Nanobody mutations against a bacteriocin immunity protein from Weissella ceti

Target sequence: MKTEDVLTLIQESALGLDTKQYPNLAQIFITFYAEKDKNIQGALARLNYALGQYQWDNQFKGPDFISKIRLSIKQVQNVRHGVGMSAAMLPIWFGH

Starting nanobody (VHH) sequence: EVQLVESGGGLVQAGGSLRLSCVASGITLTDDFTAWYRQPPGNERDWVATIYGSSTKYADSVKGRFTVSRDNAKNTLYLQMNSLEPEDTATYYCWDSDYDIWGQGTLVTVSS

Structure prediction before any mutation:
């Protein structure tokens, strides 16, 4: 999977989102689009973390696209074992 | 080949216990979320429990009765289900976030 395919999936998911029902997801997408042109790989990594945090905080409920986007980012960044999130990045998933 | 295989389901009386297993092959369960879900007959799939590292989280309906755990040496996820109720009747699925894959499911039937 290429970065352009991931961007297409993100855009389709964001366009289909009911932002009144899912304001926190809408904000996550807004943050991604504000950052992506500066550093696309960094923006994708932060999106992956933000979506995972959303899953944890919301009892793994929410649109099916969340897991699909997260998988797609991992494939583009080759981070199948979590090691791609370096020790210098905070493990926000674990701090709840 | 990446595969998750659940086992340990069966028929049990209300108040009883079961331990479900999910054996993974082709992946390591320790890197991201690994979870149990269930699908009651004629209903949508519901989240049950997730493990990530040493952290666990449970649906309100199972909190205090179910315990999720992992044996890294066996690459196996467990669900210990105690004080079972008829409402726990469902097909139970294991899910891995890293591959977004599901097992085939194991049926749990709780009779009154």
């Amino acid at each position: 999977m290429k970065t352009e395919d991931v961007l297409t999936l993100i855009q389709e998911s964001a366009l289909g989102l009911d932002t009144k029902q899912y304001p926190n997801l809408a904000q996550i997408f807004i943050t991604f689009y504000a950052e992506k042109d500066k550093n696309i790989q960094g923006a994708l990594a932060r999106l992956n973390y933000a979506l995972g945090q959303y899953q944890w905080d919301n009892q793994f409920k929410g649109p099916d696209f969340i897991s699909k986007i997260r998988l797609s980012i991992k494939q583009v960044q080759n981070v199948r074992h979590g090691v791609g999130m370096s020790a210098a990045m905070l493990p926000i998933w674990f701090g709840h | 080949e990446v595969q998750l295989v659940e086992s340990g389901g069966g028929l049990v009386q209300a108040g009883g216990s079961l331990r479900l297993s999910c054996v993974a092959s082709g992946i390591t369960l320790t890197d991201d979320f690994t979870a149990w879900y269930r699908q009651p007959p004629g209903n949508e799939r519901d989240w049950v429990a997730t493990i990530y590292g040493s952290s666990t989280k449970y649906a309100d309906s199972v909190k205090g009765r179910f315990t999720v755990s992992r044996d890294n040496a066996k690459n196996t996820l467990y669900l210990q289900m105690n004080s079972l109720e008829p409402e726990d009747t469902a097909t139970y699925y294991c899910w891995d976030s890293d591959y977004d894959i599901w097992g085939q499911g194991t049926l749990v039937t709780v009779s009154s």

The site on the immunity protein is mostly helical. One part is aromatic, with Trp56 and the loop residue Phe60 alongside Gly52, Gln55 and Gln59. The other carries Ser67, Leu71 and the positively charged Arg70 and Lys74. The nanobody meets the aromatic part with CDR1, CDR2, Trp95 of CDR3 and framework Trp47, and the charged part with polar side chains from CDR1 and CDR3. Numbering runs sequentially along each chain rather than by an antibody scheme.

Every structure and outcome here is a model prediction, not an experimental result. All mutations are in the binder, and each is made on the incumbent, the best design so far, which is initially the starting sequence.

The first mutant is Thr28→Gln in CDR1, where the threonine has no lasting contact with the target. Judged against the incumbent, its predicted hold is neither firmer nor looser, and the mutation is not kept. The glutamine finds no steady partner either, so this probably just exchanges one polar side chain for another outside the interface.

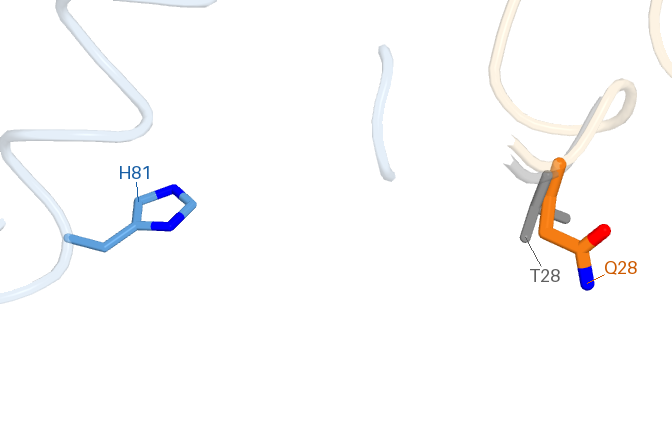
Thr28→Gln near target His81, with the old side chain in gray, the new one in orange and target residues in blue. Here and below, any dashes link polar atoms that lie close in one sampled model; only those that persist from model to model count as bonds in the text.

Ser55→Arg changes a CDR2 residue that rests against target Trp56. Predicted binding trails that of the incumbent, so the serine stays. The arginine gives up Trp56 and only grazes target Pro91. A long, charged side chain seems unable to use the close approach to the indole ring that suits a small one.

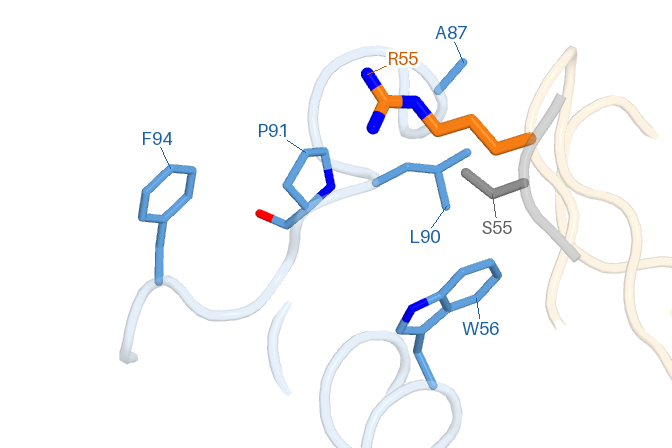
Ser55→Arg with target Trp56, Ala87, Leu90, Pro91 and Phe94.

Phe33→Trp enlarges a CDR1 ring that nestles among target Gly52, Gln55, Trp56 and Phe60. Computed affinity decreases sharply relative to the incumbent, and the mutation is dropped. The mutant has no reliable placement on the target, so its contacts cannot be read. Glycine's lack of a side chain plausibly leaves room for a phenyl ring at Gly52, but not enough for an indole.

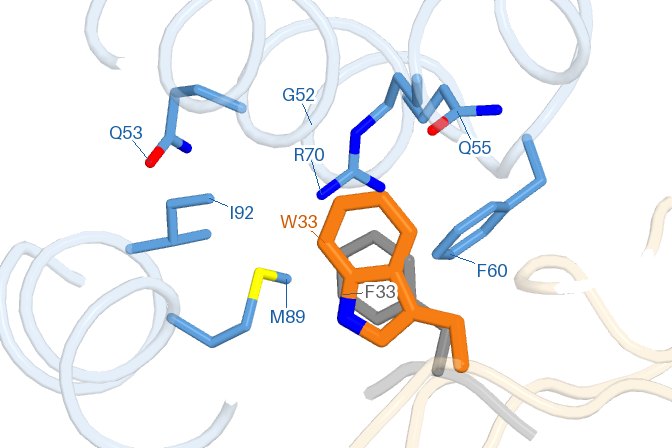
Phe33→Trp with target residues including Gly52, Gln55, Phe60 and Arg70.

Ser54→Ala removes a hydroxyl from a CDR2 residue with no steady target contact. This leaves the modelled hold about as it was, and the incumbent stands. The alanine also stays clear of the target, while binder Tyr52 gains a contact with target Trp56 to no evident benefit. The hydroxyl appears dispensable.

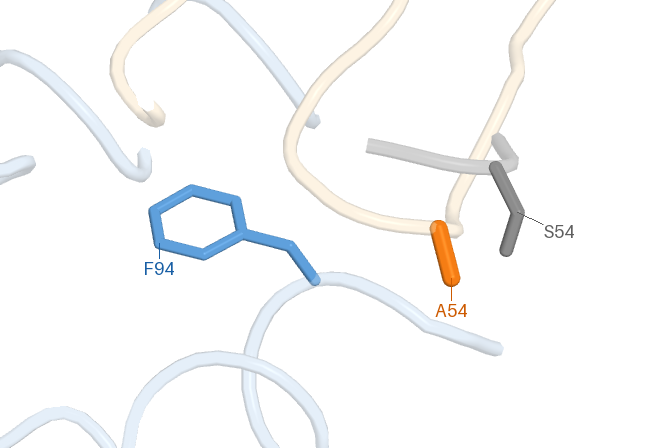
Ser54→Ala near target Phe94.

Asp32→Tyr replaces the CDR1 carboxylate that forms salt bridges with target Arg70 and Lys74. The predicted hold is far looser than the incumbent's, and the aspartate is retained. No dependable binding arrangement emerges. Tyrosine both removes the negative charge and adds bulk, and this mutant alone cannot separate the two effects.

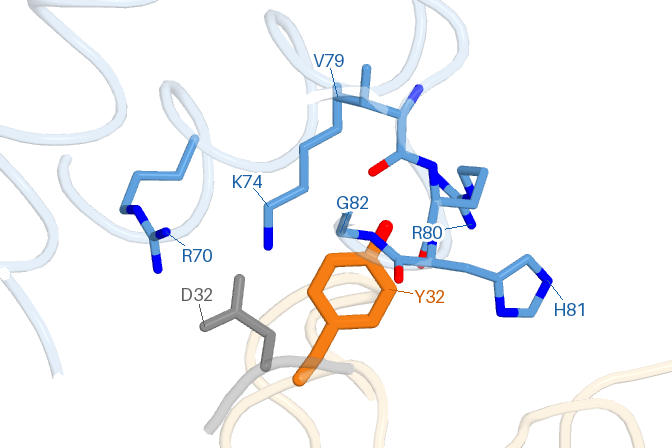
Asp32→Tyr laid onto the earlier design's pose, with target Arg70, Lys74 and Val79 through Gly82.

Asp98→Asn neutralizes a CDR3 residue that has a salt bridge to target Lys74. Modelled binding resembles that of the incumbent, which stays in place. The asparagine hydrogen-bonds to Lys74 and lies against it. An amide of nearly the same shape seems an adequate substitute for the charge, perhaps because binder Asp32 is still there to pair with the lysine.

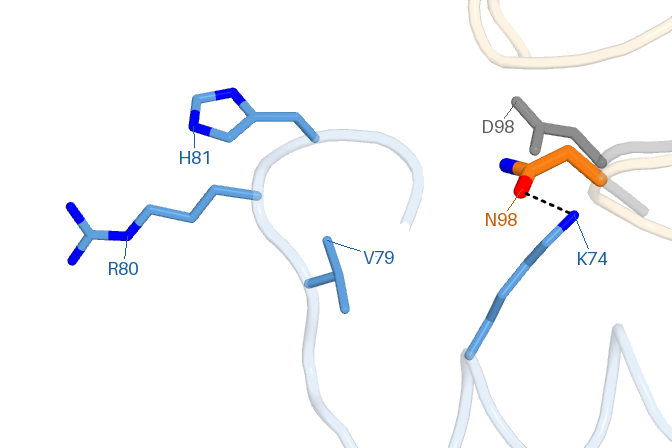
Asp98→Asn with target Lys74, Val79, Arg80 and His81.

Thr50→Tyr puts a large ring at a CDR2 position that touches target Phe60. Predicted affinity falls steeply from the incumbent's, and the mutation is discarded. The model cannot place this mutant with confidence. Aromatic rings often pair well, but Phe60 is already surrounded by binder Phe33, Trp47 and Trp95, and the remaining space probably suits only a compact side chain.

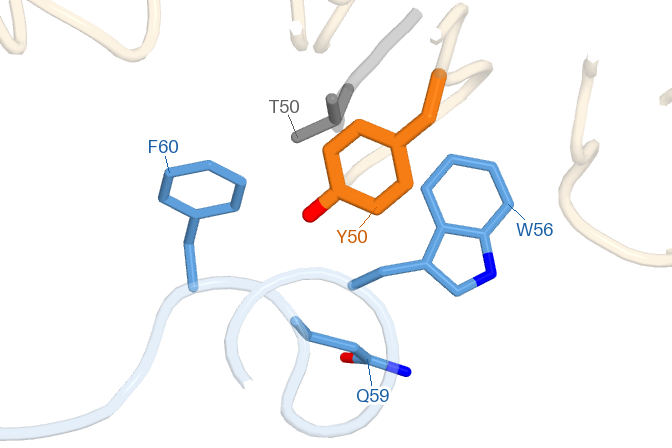
Thr50→Tyr with target Trp56, Gln59 and Phe60.

Tyr52→Ile changes the CDR2 ring that lies against target Phe94. It leaves the computed hold much looser than the incumbent's, so the tyrosine stays. The position of the binder becomes uncertain. Isoleucine is hydrophobic but branched close to the backbone, and may fail to replace a flat ring either against the target or in shaping CDR2 itself.

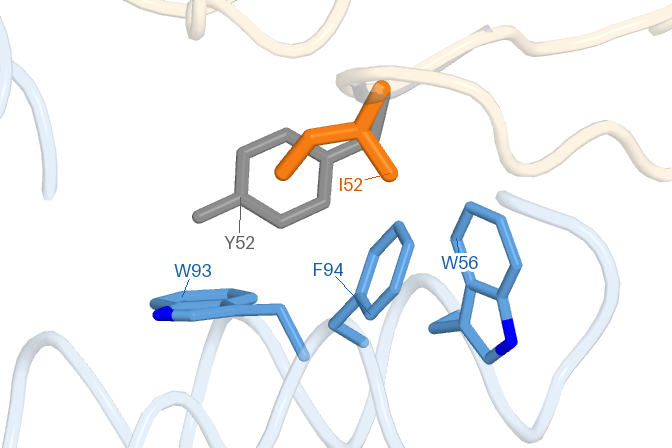
Tyr52→Ile laid onto the earlier design's pose, with target Trp56, Trp93 and Phe94.

Ser97→Asn alters a CDR3 residue that hydrogen-bonds to target Arg70. Judged against the incumbent, the predicted hold is looser, and the mutation is set aside. The asparagine brushes target Gln55, Ser67, Arg70 and Lys74 without a steady hydrogen bond to any of them. Its amide is apparently at the wrong distance or angle to replace the bond the serine makes.

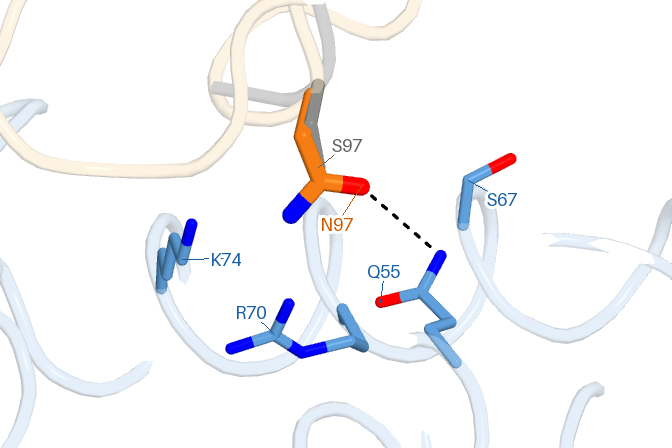
Ser97→Asn with target Gln55, Ser67, Arg70 and Lys74.

Thr56→Leu makes a CDR2 residue more hydrophobic where it only skims target Trp56. Predicted binding is on a par with the incumbent's, and the threonine remains. The leucine skims Trp56 just as lightly, which suggests that little of the added nonpolar surface gets buried.

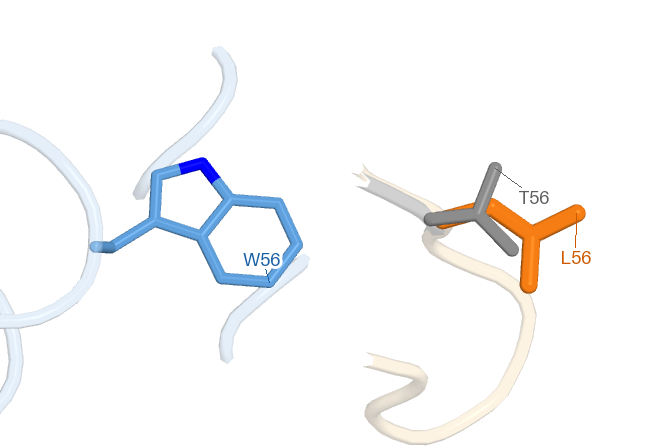
Thr56→Leu beside target Trp56.

Thr56→Val keeps the shape of that same lightly touching threonine but swaps its hydroxyl for a methyl. Computed affinity is maintained, and the incumbent is unchanged. The valine has glancing contact with target Trp56 and His96. Elsewhere, binder Thr30 meets target His81 and binder Tyr52 meets target Trp56, without a net gain. Taken with the leucine, this points to a tolerant position on the rim.

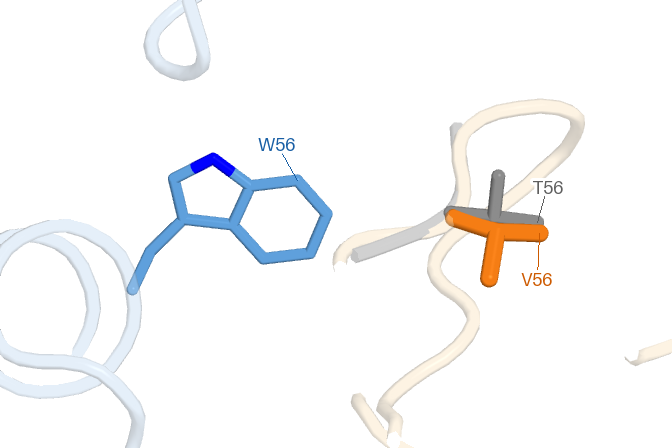
Thr56→Val beside target Trp56.

Lys57→Tyr replaces a CDR2 lysine that lies along target Trp56 and hydrogen-bonds to its backbone. The mutation leaves the predicted hold far looser than the incumbent's and is not adopted. No trustworthy model of the complex results. Lysine offers a flexible hydrocarbon stem for the indole and an amino tip for the backbone carbonyl, and a rigid ring probably cannot serve both.

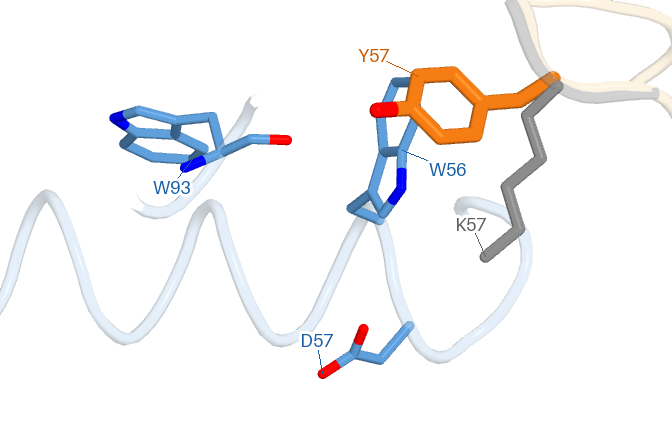
Lys57→Tyr laid onto the earlier design's pose, with target Trp56, Asp57 and Trp93.

Asp32→Ser puts a small, neutral side chain in place of the one salt-bridged to target Arg70 and Lys74. The modelled hold is much looser than the incumbent's, and the aspartate again stays. This mutant also lacks a convincing placement. Since small serine and large tyrosine both fare badly, the missing carboxylate is a likelier cause than crowding.

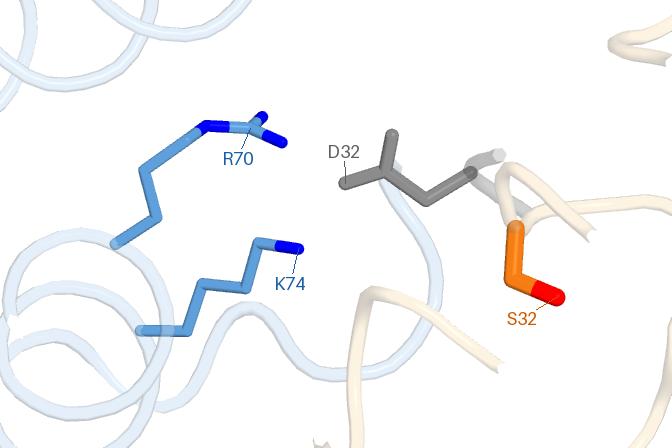
Asp32→Ser laid onto the earlier design's pose, with target Arg70 and Lys74.

Asp31→Asn removes the neighboring charge in CDR1, from a residue with no lasting target contact. Predicted binding surpasses that of the incumbent, and this mutant becomes the new incumbent. The asparagine has no steady contact either, and binder Tyr52 loses its contact with target Phe94, so the contacts do not explain the gain. An effect on loop shape or local charge is possible. The result also suggests that Tyr52 matters for something other than touching Phe94.

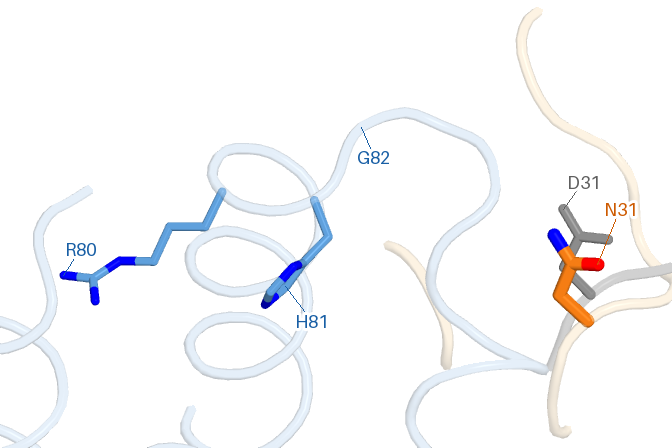
Asp31→Asn near target Arg80, His81 and Gly82.

Phe33→Trp is now made with Asn31 present, again replacing the ring that sits among target Gly52, Gln55, Trp56 and Phe60. Predicted affinity decreases sharply against the new incumbent, and the phenylalanine is kept. Once more the binder has no well-defined position. The apparent size limit holds with either residue at binder position 31.

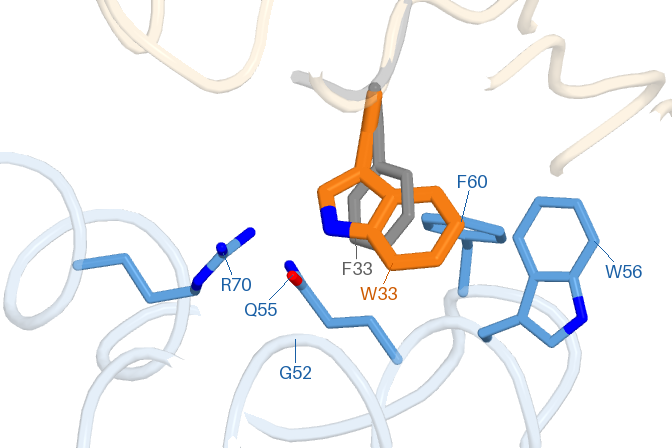
Phe33→Trp laid onto the earlier design's pose, with target Gly52, Gln55, Trp56, Phe60 and Arg70.

Ser97→Asp introduces a negative charge where the serine hydrogen-bonds to target Arg70. It leaves the computed hold looser than the incumbent's and is not carried forward. Yet the aspartate forms salt bridges with target Arg70 and Lys74, plus a backbone hydrogen bond with Lys74, so the contacts alone do not account for the loss. Stripping water from another carboxylate, close to binder Asp32 and Asp98, may cost more than the new pairings return.

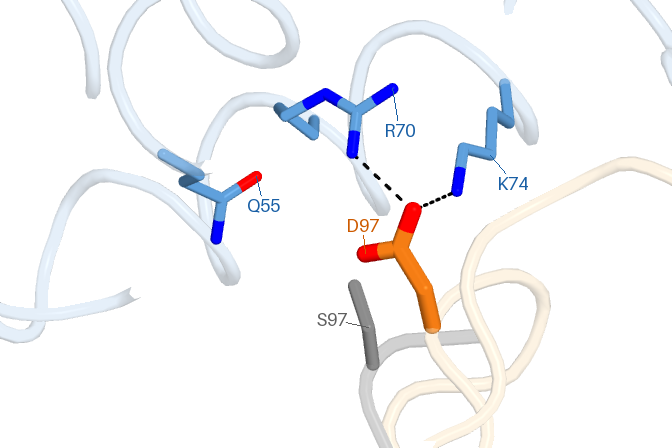
Ser97→Asp with target Gln55, Arg70 and Lys74.

Phe33→Met offers a flexible hydrophobic chain in place of the ring contacting target Gly52, Gln55, Trp56 and Phe60. Judged against the incumbent, the predicted hold is far looser, and the mutation is dropped. The complex cannot be modelled reliably. With tryptophan also disfavored, this spot seems to need the size and flat shape of phenylalanine, beyond simple hydrophobicity.

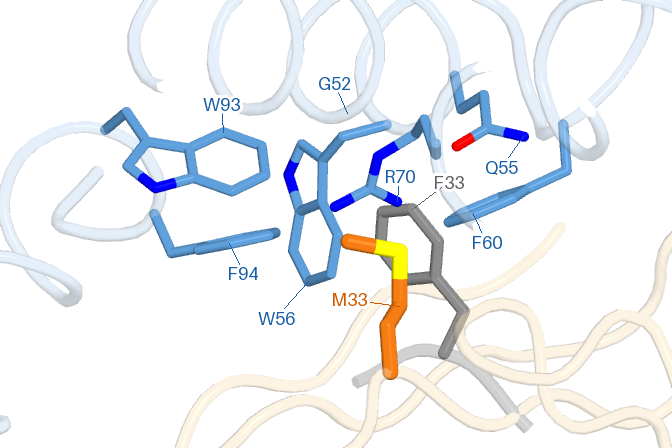
Phe33→Met with target residues including Gly52, Gln55, Trp56 and Phe60.

Asp100→Glu lengthens a CDR3 side chain that hydrogen-bonds to target Ser67. Modelled binding trails that of the incumbent, so the aspartate remains. The glutamate loses the bond and only grazes target Ser67 and Leu71, and a new backbone hydrogen bond between binder Ser97 and target Lys74 does not compensate. The charge is unchanged, so the extra methylene probably carries the carboxylate out of position.

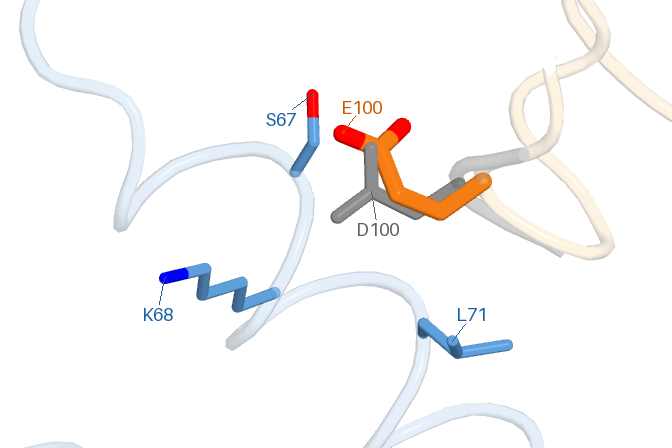
Asp100→Glu with target Ser67, Lys68 and Leu71.

Ser97→Gln places a longer neutral amide where the serine hydrogen-bonds to target Arg70. Predicted affinity increases over the incumbent's, and the mutation is kept. The binder shifts on the target, and the glutamine hydrogen-bonds to target Gln55 and the backbone of Ser67 while lying against Ser67 and Arg70. Its extra methylene likely lets it reach partners that asparagine only brushes, without the added charge of aspartate. The shift itself may also contribute.

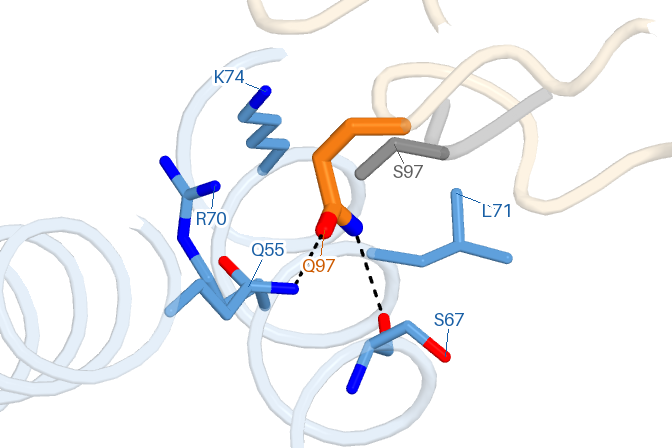
Ser97→Gln with target Gln55, Ser67, Arg70, Leu71 and Lys74.

The best design overall carries Asp31→Asn and Ser97→Gln. It is predicted to bind far better than the starting nanobody, and its interface is modelled with confidence.

Final sequence: EVQLVESGGGLVQAGGSLRLSCVASGITLTNDFTAWYRQPPGNERDWVATIYGSSTKYADSVKGRFTVSRDNAKNTLYLQMNSLEPEDTATYYCWDQDYDIWGQGTLVTVSS

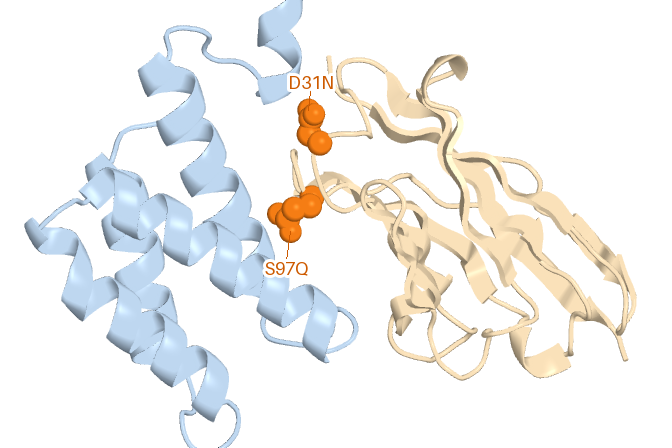
The whole final complex, with the target in pale blue, the binder in pale orange and the side chains that differ from the start as orange spheres.

At the target's aromatic patch around Trp56 and Phe60, the predictions favor a close fit: phenylalanine at binder position 33, a compact threonine at 50, a small serine at 55 and lysine at 57 to reach the backbone of target Trp56. They also favor keeping binder Tyr52, although its role is unclear. Binder Trp47 and Trp95 contact target Phe60 in both the starting and final designs but remain untested.

On the charged side, the predictions favor aspartate at binder position 32 for target Arg70 and Lys74, aspartate at 100 for target Ser67, and glutamine at 97 to span target Gln55 and Ser67. Binder position 98 accepts aspartate or asparagine, and asparagine is preferred at 31 for reasons the contacts leave open. Positions 28, 54 and 56 tolerate the substitutions tried but gain nothing from them. The changes to avoid are larger side chains at 33, 50 and 55, methionine at 33, isoleucine at 52, tyrosine at 57, loss of the charge at 32, a longer acid at 100, and asparagine or aspartate at 97, even though the latter adds salt bridges.